# Mutations in an antibody Fv modelled against a HicA family toxin

An arginine-bearing helix beside a partly hydrophobic β-sheet poses a mixed chemical problem: a binder must accommodate charge, cover nonpolar surface and satisfy exposed backbone groups. Here that surface belongs to a type II toxin-antitoxin system HicA family toxin from a Phycisphaerales bacterium. All structures and binding outcomes below are computational predictions, not assay results.

Target sequence: MPLPKGLRPRQVVRALQRAGWTVARQAGGHLILSKPGRRPIPVPQHKTIKTGLLRRIIVEAGLTVDEFNDLR

Starting Fv: VH: QVQLVQSGAEVKKPGSSVKVSCKASGYDFISGSLNWVRQAPGQGLEWMGRIKPKKGTTDYNGKFKGRVTITADKSTSTAYMELSSLRSEDTAVYYCARQQSILNIIMYWGQGTLVTVSS VL: DIVMTQTPLSLPVTPGEPASISCRSSKSLVDSDEDDELYWYLQKPGQSPQLLIYQLSYRLSGVPDRFSGSGSGTDFTLKISRVEAEDVGVYYCAQNLYYRETFGGGTKVEIK

The predicted pose of the binder on its target:
């Protein structure tokens, strides 16, 4: 499955929550999600998520693109 | 790190006005919303209104519309709530609270400002 | 406006025992993304409210797993599986649909 384009931050957060991540705090222009045993993932609070950033988020979440697409 | 620091307690007479400040730090002030919620002694939480600081757009609880004015100063990252024509029933703790733009959650609250209205 | 009705108003508990708080909304809290926009706050004595649970069932990081939220549509429950002394305070449910937040009347949890 191709990497999706034009996702809003809320859509990315929803997929991460379905993968067991939860909101931890806010820092600057980002919402910080956490999951035990993993580094926190910052998601920007505005605009669409560019594909380069989305790819990094998916990798940091420990997901494949297909797994991410199934969760969104 | 996100902090909302409110102005100090006030004692006011009926018929006067009060203006409470809320200085924000640790986040991008113009993103999302800042809400005002009050709590009378021994009572529950009551939403008063909100402002989106980017454009100054406001929305008010109809119970307070006409008496409440919410403003923001982007240069100082400070929001204000002014309540006019005070009555004894307006005695309450007034909170500001930060609403996130992504999930619309409210997770950061000011320390509260006690406003006492008495003759 | 969406009316939030909370029961009970007062809930004395013995430490170590479970507690359950009910909340009902006058309208469905399900948004266009199929999320329930139901929130639970705890206000400890002398403190500002603190968020415990967002969007029905997600615990904010740092909230103990003895807290759980459940329900759907218009009927919601907050459970504390084993009440501790630090859990004392007033619990509020709230809805955040369309940015106009309304709160339940509160449930005072106290040690008997």
């Amino acid at each position: 499955m191709p990497l999706p384009k034009g996702l809003r931050p809320r859509q990315v957060v929803r997929a991460l929550q379905r993968a067991g991540w939860t909101v931890a705090r806010q820092a600057g222009g980002h919402l910080i999600l956490s999951k035990p045993g993993r580094r926190p993932i910052p998601v920007p609070q505005h605009k669409t998520i560019k594909t380069g950033l989305l790819r990094r988020i998916i990798v940091e979440a420990g997901l494949t693109v297909d797994e991410f697409n199934d969760l969104r | 790190q996100v902090q909302l620091v409110q102005s100090g307690a006030e004692v006011k007479k009926p018929g006067s006005s009060v203006k409470v400040s809320c200085k924000a730090s640790g986040y991008d002030f113009i993103s999302g919303s800042l809400n005002w919620v009050r709590q009378a002694p021994g009572q529950g939480l009551e939403w008063m209104g909100r402002i989106k600081p980017k454009k100054g757009t406001t929305d008010y609880n109809g119970k307070f519309k006409g008496r409440v004015t919410i403003t923001a100063d982007k240069s100082t990252s400070t929001a204000y709530m002014e309540l006019s024509s005070l009555r004894s029933e307006d005695t309450a703790v007034y909170y500001c609270a930060r609403q996130q733009s992504i999930l619309n959650i409210i997770m950061y609250w000011g320390q509260g400002t006690l406003v006492t209205v008495s003759s | 406006d969406i009316v939030m009705t909370q029961t009970p108003l007062s809930l004395p508990v013995t430490p170590g025992e479970p507690a359950s708080i009910s909340c009902r909304s006058s309208k469905s809290l399900v948004d266009s993304d199929e999320d329930d926009e139901l929130y639970w706050y705890l206000q400890k004595p002398g403190q500002s409210p603190q968020l415990l649970i967002y969007q029905l069932s997600y615990r904010l990081s740092g909230v103990p797993d003895r807290f759980s939220g459940s329900g759907s549509g218009t009927d919601f429950t907050l459970k504390i599986s084993r009440v501790e002394a630090e859990d004392v305070g007033v619990y509020y449910c709230a809805q955040n649909l369309y940015y106009r937040e309304t709160f339940g009347g509160g449930t005072k949890v106290e040690i008997k």

Heavy- and light-chain positions carry the prefixes H: and L:, target residues carry none, and numbering is sequential along each chain. Each design is made from, and compared with, the reference, meaning the best design so far.

## L:L60P

L:Leu60, in CDR-L2, rests against Val23 on a target strand. The predicted outcome of L:L60P is a large loss of binding. No reliable pose emerges. Proline may remove useful hydrophobic contact or distort the loop where neighbouring L:Ser61 pairs with the Val23 backbone.

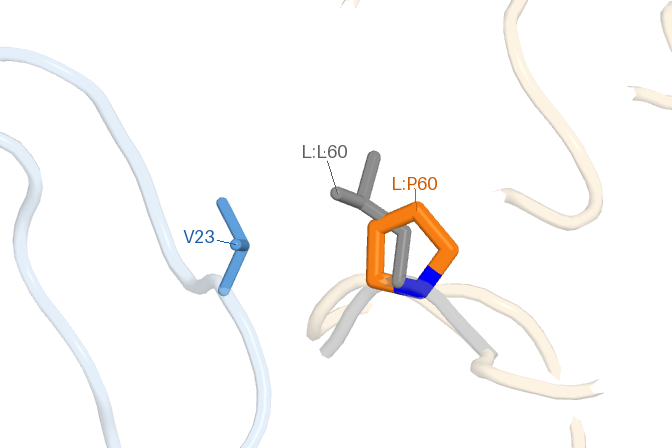
L:L60P beside Val23, with the old side chain gray, the new one orange and target residues blue. Only one of the repeated predictions is pictured each time, with dashes for its possible hydrogen bonds; the text counts only contacts that most of the models share.

## H:Y108F + L:D31M + L:Y58R

H:Tyr108 contacts Gln26 and hydrogen-bonds to its backbone, L:Asp31 forms a salt bridge with Arg10, and L:Tyr58 lies against Gln17. This variant is predicted to be strongly destabilizing for binding. Its placement is uncertain. Losing a hydroxyl, losing a carboxylate and adding positive charge near a basic helix could each contribute.

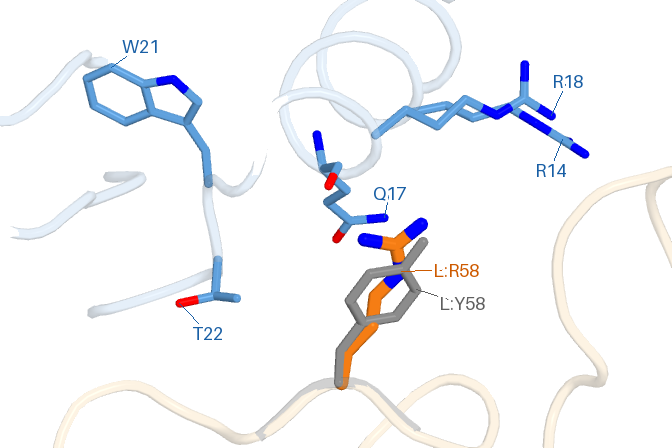
L:Y58R near Arg14, Gln17 and Arg18, overlaid on the reference pose.

## H:Q100E

H:Gln100, in CDR-H3, touches Gln26 and Leu31. With H:Q100E, the Fv is expected to bind more strongly, and this design becomes the reference. The glutamate retains only the Leu31 contact, so direct contacts do not explain the gain. Added negative charge may suit this basic target at longer range.

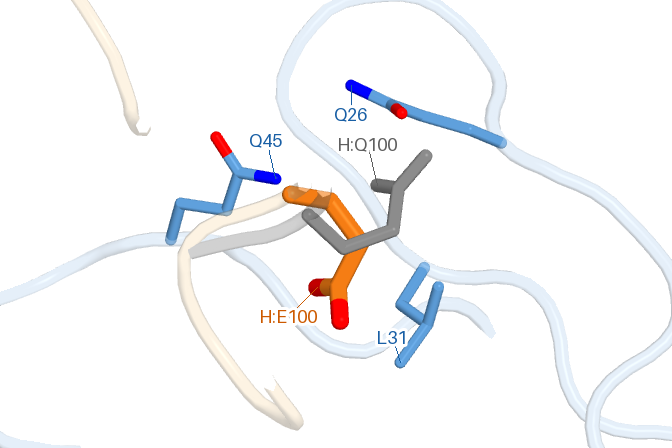
H:Q100E with Gln26, Leu31 and Gln45.

## L:D33E + L:Y99K

In the reference, L:Asp33 of CDR-L1 forms salt bridges with Arg8 and Arg10, and its backbone hydrogen-bonds to Arg14. L:Tyr99 has no persistent target contact. When both mutations are introduced, predicted binding improves, and both are carried forward. L:Glu33 now lies against Arg14 and pairs with its charge, while L:Lys99 makes no stable contact. The longer acid may reach Arg14 better, although its effect is not isolated.

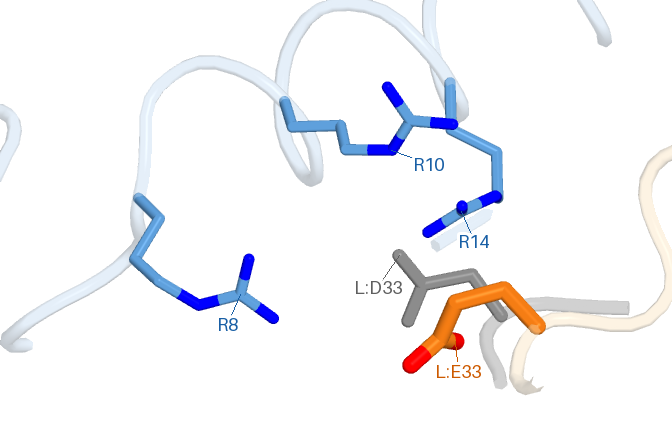
L:D33E among Arg8, Arg10 and Arg14.

## L:E37Q + L:Y54R

L:Glu37 forms a salt bridge with Arg10. The framework residue L:Tyr54 covers Gln17 and Val23, hydrogen-bonding to Gln17 and the Val23 backbone. The variant complex is predicted to be far less tight than the reference. No dependable pose is found. Neutralizing an Arg10 partner and placing charge against Val23 are both plausible causes.

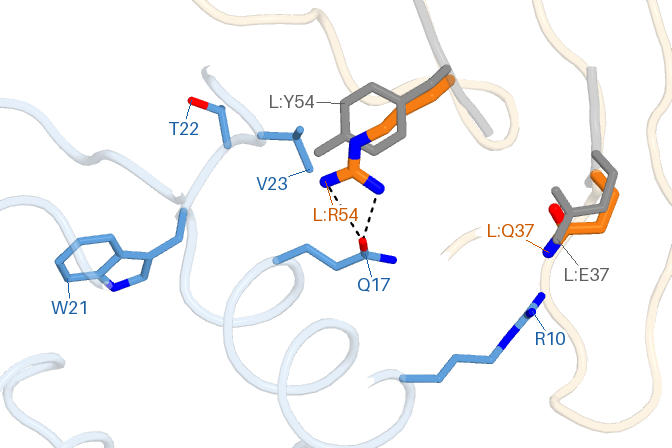
L:Y54R and L:E37Q with Arg10, Gln17 and Val23.

## H:I102K + H:Y108F

H:Ile102 nestles among Pro9, Arg10, Leu31, Val43 and Gln45, with a backbone hydrogen bond to Arg10. H:Tyr108 bonds to the Gln26 backbone. The computed result is a large loss of engagement. The Fv cannot be placed with confidence. Lysine probably suits this largely nonpolar pocket beside an arginine poorly, though the missing hydroxyl may also matter.

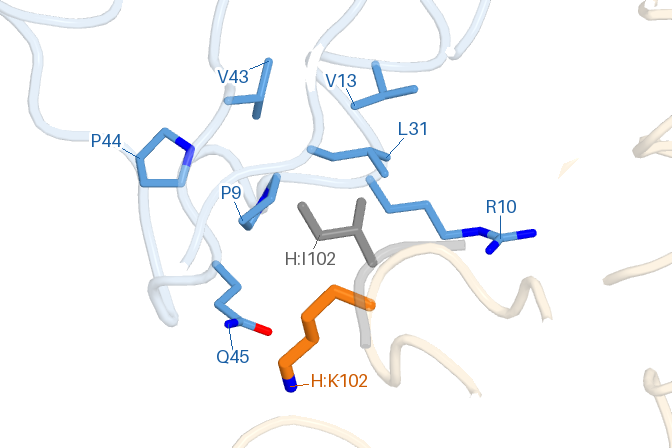
H:I102K among Pro9, Arg10, Val13 and Leu31, overlaid on the reference pose.

## H:R98Q + H:S101P + L:E34G

In CDR-H3, H:Arg98 hydrogen-bonds to Gln26 and H:Ser101 to Gln45, while L:Glu34 has no lasting target contact. The combination is predicted to stabilize binding and becomes the reference.

H:Gln98 keeps the Gln26 bond, H:Pro101 rests on Gln45, and L:Gly34 remains out of contact. L:Glu33 gains a salt bridge with Arg10. Hydrogen bonds from H:Gly26 to Gly28 and from H:Ser31 to Gln45 disappear, as does the contact of H:Ile102 with Val43. Less positive charge near the target or a stiffer CDR-H3 might outweigh these losses.

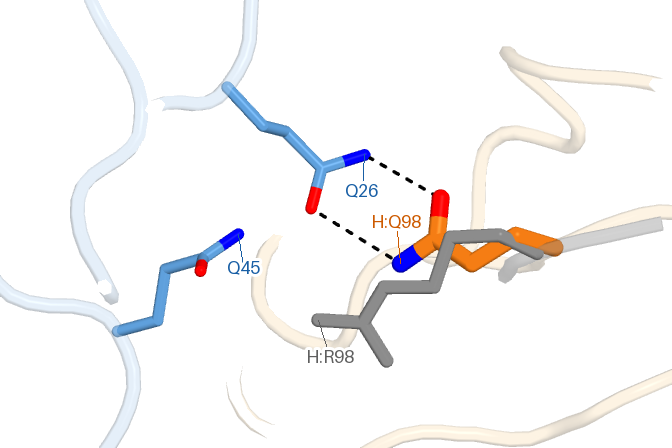
H:R98Q with Gln26 and Gln45.

## H:D28N + H:S31E + L:E101Y

In CDR-H1, H:Asp28 only grazes His46 and H:Ser31 lies against it. L:Glu101 has no regular target contact. So mutated, the Fv is expected to bind more strongly, and all three mutations are retained.

H:Asn28 and H:Glu31 both contact His46, whereas L:Tyr101 stays out of the interface. The L:Arg59 backbone gains a hydrogen bond to Thr22, while H:Leu103 and L:Glu33 lose their interactions with Arg10. A closer fit around His46 is one possible explanation, but no single mutation can be credited.

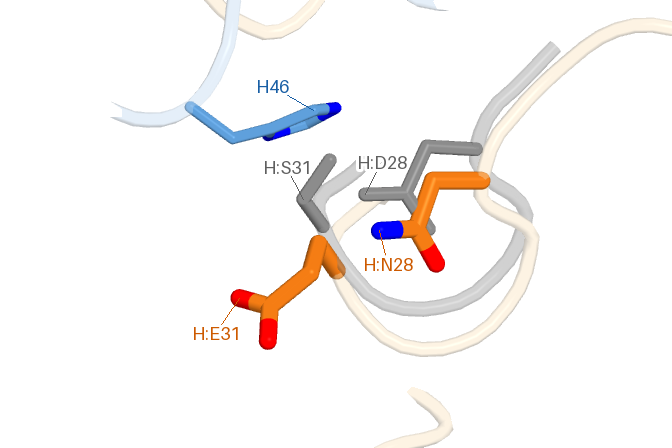
H:S31E and H:D28N beside His46.

## H:I102H + H:L103Y

H:Ile102 now touches Pro9, Arg10, Val13, Leu31 and Gln45, and H:Leu103 touches Leu31. Introducing these mutations greatly weakens predicted binding. H:His102 keeps Pro9, Gln45 and the backbone bond to Arg10, and H:Tyr103 meets Val13, but neither contacts Leu31. The L:Arg59 bond to Thr22 is also lost. Flat, more polar rings apparently fit this pocket less well than branched aliphatic side chains.

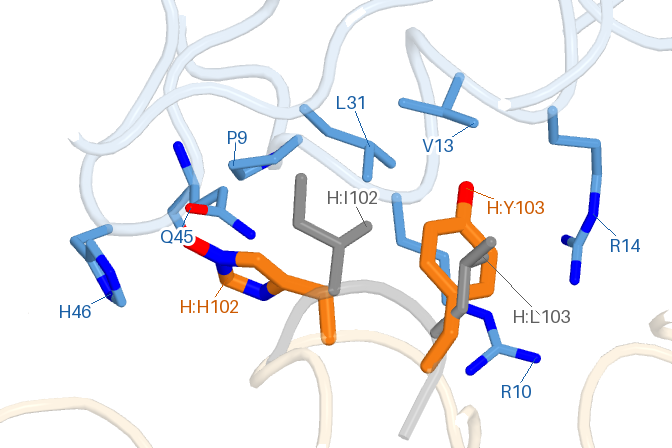
H:I102H and H:L103Y with Pro9, Arg10, Val13, Leu31 and Gln45.

## L:R59Y

L:Arg59 engages Thr22 through a backbone hydrogen bond. The L:R59Y complex is computed to be less tight than the reference. The bond survives, while distant H:Asn28 and H:Pro101 lose contact with His46. The local contacts offer no explanation for the decline.

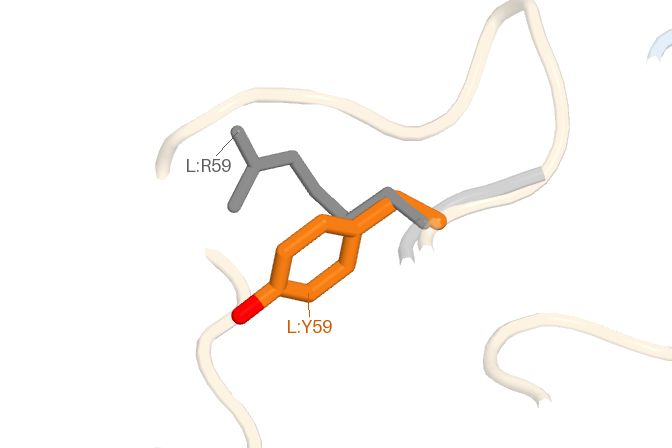
L:R59Y, with no target residue near enough to be drawn.

## H:N28S + H:L103T + L:D31G

H:Asn28 touches His46, H:Leu103 touches Leu31, and L:Asp31 pairs with Arg10. The predicted effect on engagement is a large loss. No trustworthy pose remains. All three side chains shrink, so reduced packing and the missing carboxylate may act together.

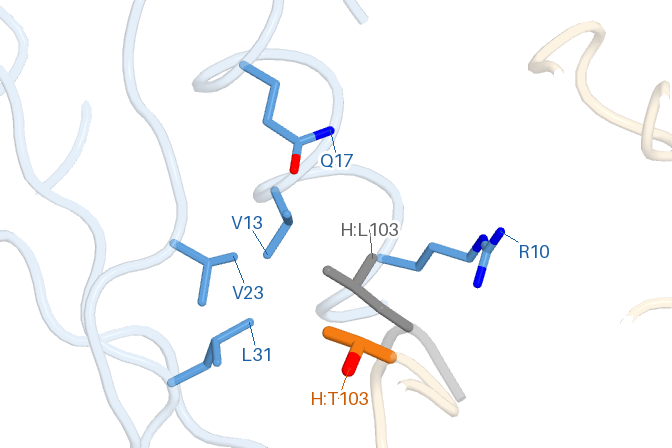
H:L103T near Val13, Val23 and Leu31, overlaid on the reference pose.

## H:Y27E + H:Y108F + L:Y58S

H:Tyr27 brushes Gln26, H:Tyr108 contacts that residue and bonds to its backbone, and L:Tyr58 covers Gln17. The predicted verdict is strong destabilization of binding.

H:Glu27 reaches Ala27 and hydrogen-bonds to the Gly28 backbone. H:Phe108 still touches Gln26 but cannot form the hydrogen bond, and L:Ser58 loses Gln17. Contacts of H:Asn28 and H:Pro101 with His46, and of H:Met107 with Gln26, also lapse. The new interactions seemingly fail to replace what the tyrosines provide.

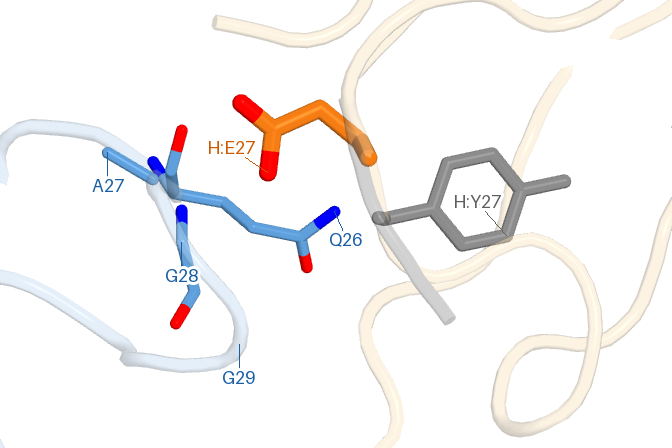
H:Y27E beside Gln26, Ala27, Gly28 and Gly29.

## H:Y108Q + L:Y58S + L:S61V

H:Tyr108 engages Gln26 and L:Tyr58 engages Gln17. L:Ser61 pairs backbone to backbone with Val23, touches Ala24 and hydrogen-bonds to Ser34. With these mutations, the Fv is expected to bind less strongly.

Neither H:Gln108 nor L:Ser58 holds a target contact. L:Val61 preserves the backbone pairing and touches Val23 and Ala24, but loses the Ser34 bond. L:Tyr54 releases Gln17, and H:Met107 releases Arg25. Thinner coverage of the two target glutamines probably contributes.

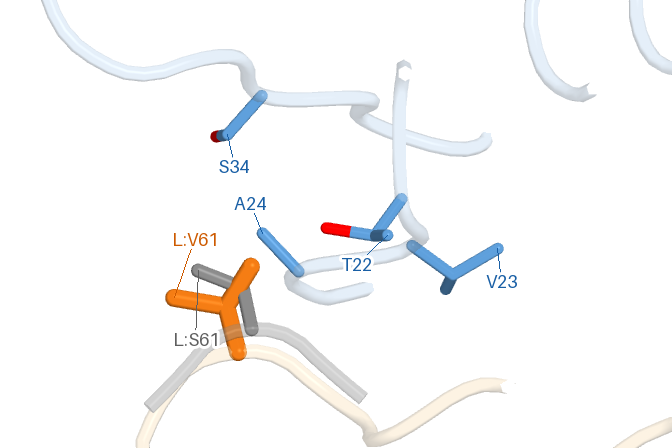
L:S61V with Thr22, Val23, Ala24 and Ser34.

## H:Q98R

H:Gln98 hydrogen-bonds to Gln26. When the starting arginine is restored, predicted binding weakens. The Gln26 bond persists and H:Leu103 regains Arg10, but H:Asn28 and H:Pro101 lose His46. This single mutation supports a contribution from H:R98Q to the earlier gain. Since either residue bonds to Gln26, the difference may lie in arginine's charge or bulk.

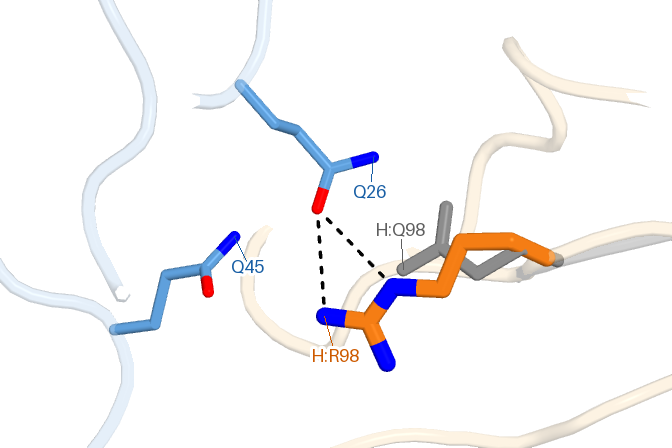
H:Q98R with Gln26 and Gln45.

## H:L34I + H:E100V

H:Leu34 has no sustained target contact. In the present reference, H:Glu100 touches Gln26 and Leu31 and hydrogen-bonds to Gln45. The variant complex is predicted to be less tight. H:Ile34 stays out of contact and H:Val100 keeps only Leu31. H:Ile102 loses its packing with Arg10 and Val13, and H:Met107 loses Gln26. Removing the carboxylate may unsettle CDR-H3, although H:L34I could act indirectly.

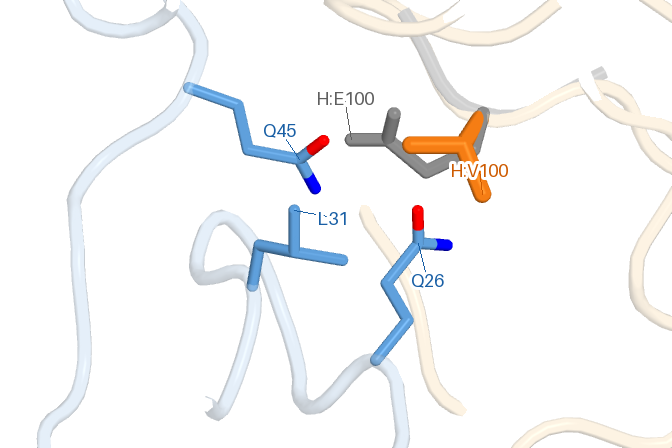
H:E100V with Gln26, Leu31 and Gln45.

## H:G26Y

H:Gly26 now makes only marginal contact with Gly28. The computed outcome of H:G26Y is essentially no change in binding, and the reference stands. The tyrosine finds no stable partner. H:Asn28 and H:Pro101 again lose His46, suggesting that this loss alone does not explain the declines with L:R59Y and H:Q98R.

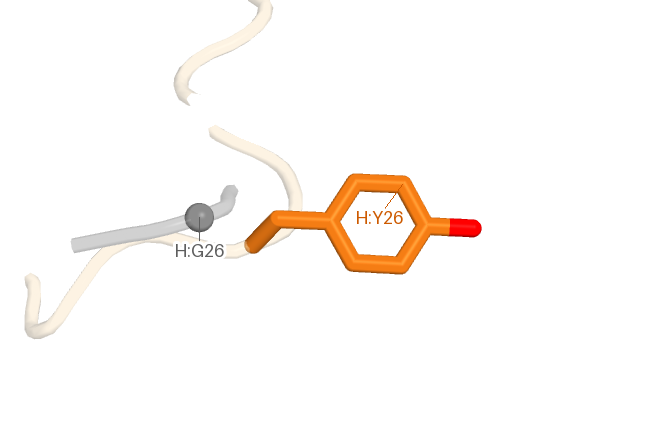
H:G26Y, with no target residue within drawing distance.

## H:E100D + L:Y54L + L:R59F

H:Glu100 engages Gln26, Leu31 and Gln45, L:Tyr54 spans Gln17 and Val23, and L:Arg59 bonds through its backbone to Thr22. This set is predicted to be strongly destabilizing for binding. The pose is unresolved. Leucine cannot reproduce the tyrosine's hydrogen bonding, aspartate may be too short, and an aromatic residue at L:59 was already unfavorable alone.

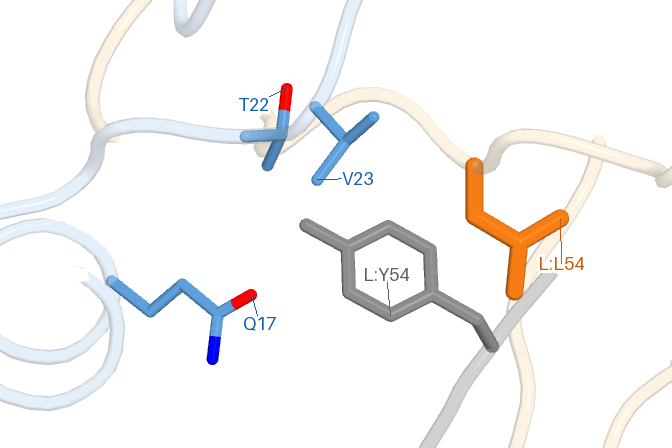
L:Y54L near Gln17, Thr22 and Val23, overlaid on the reference pose.

## H:M107R + L:D35N + L:Y54R

H:Met107 lies across Val23, Arg25 and Gln26, L:Asp35 forms a salt bridge with Arg14, and L:Tyr54 engages Gln17 and Val23. Thus mutated, the Fv is expected to bind far less strongly. Modelling yields no credible pose. Every mutation makes the Fv more positive, which probably suits this basic surface poorly, and both new arginines replace side chains covering Val23.

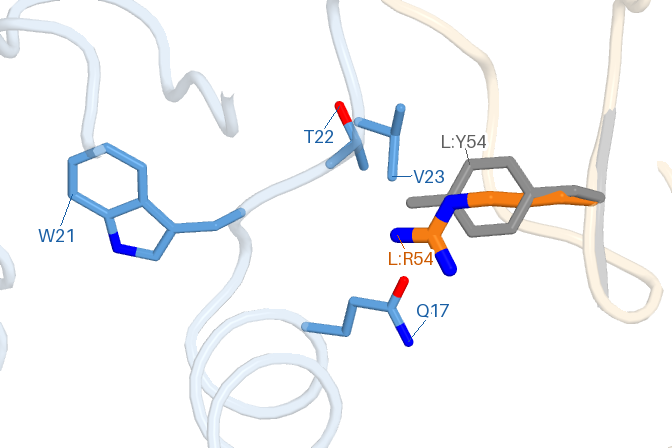
L:Y54R near Gln17, Trp21, Thr22 and Val23, overlaid on the reference pose.

## The resulting Fv

The best design carries H:D28N + H:S31E + H:R98Q + H:Q100E + H:S101P + L:D33E + L:E34G + L:Y99K + L:E101Y. Its interface is modelled with confidence, and its predicted binding is far better than that of the starting Fv.

Final sequence: VH: QVQLVQSGAEVKKPGSSVKVSCKASGYNFIEGSLNWVRQAPGQGLEWMGRIKPKKGTTDYNGKFKGRVTITADKSTSTAYMELSSLRSEDTAVYYCAQQEPILNIIMYWGQGTLVTVSS VL: DIVMTQTPLSLPVTPGEPASISCRSSKSLVDSEGDDELYWYLQKPGQSPQLLIYQLSYRLSGVPDRFSGSGSGTDFTLKISRVEAEDVGVYYCAQNLYKRYTFGGGTKVEIK

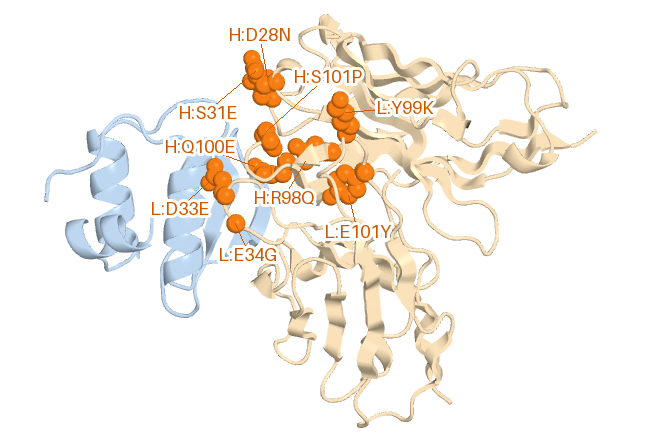
The whole final complex, with the target pale blue, the Fv pale orange and side chains differing from the start as orange spheres.

## What the predictions favor at this site

On the helix, the predictions favor carboxylates: L:Asp31 and L:Glu37 for Arg10, and L:Glu33 and L:Asp35 for Arg14. In the adjoining pocket around Pro9, Val13 and Leu31, they favor branched aliphatic side chains, H:Ile102 and H:Leu103.

Along the strand, Val23 is best covered by H:Met107 and L:Leu60, with L:Ser61 pairing to its backbone. Tyrosines suit the glutamines, L:Tyr54 and L:Tyr58 at Gln17 and H:Tyr108 at Gln26, with L:Tyr54 and H:Tyr108 also supplying hydrogen bonds. Many of these preferences rest on combined mutations and remain inferences.

Single mutations support glutamate over glutamine at H:100, glutamine over arginine at H:98 and arginine over tyrosine at L:59. The predictions argue against proline at L:60, new positive charge in the interface, removal of the acids facing the helix, and charged, aromatic or small polar replacements in the aliphatic pocket.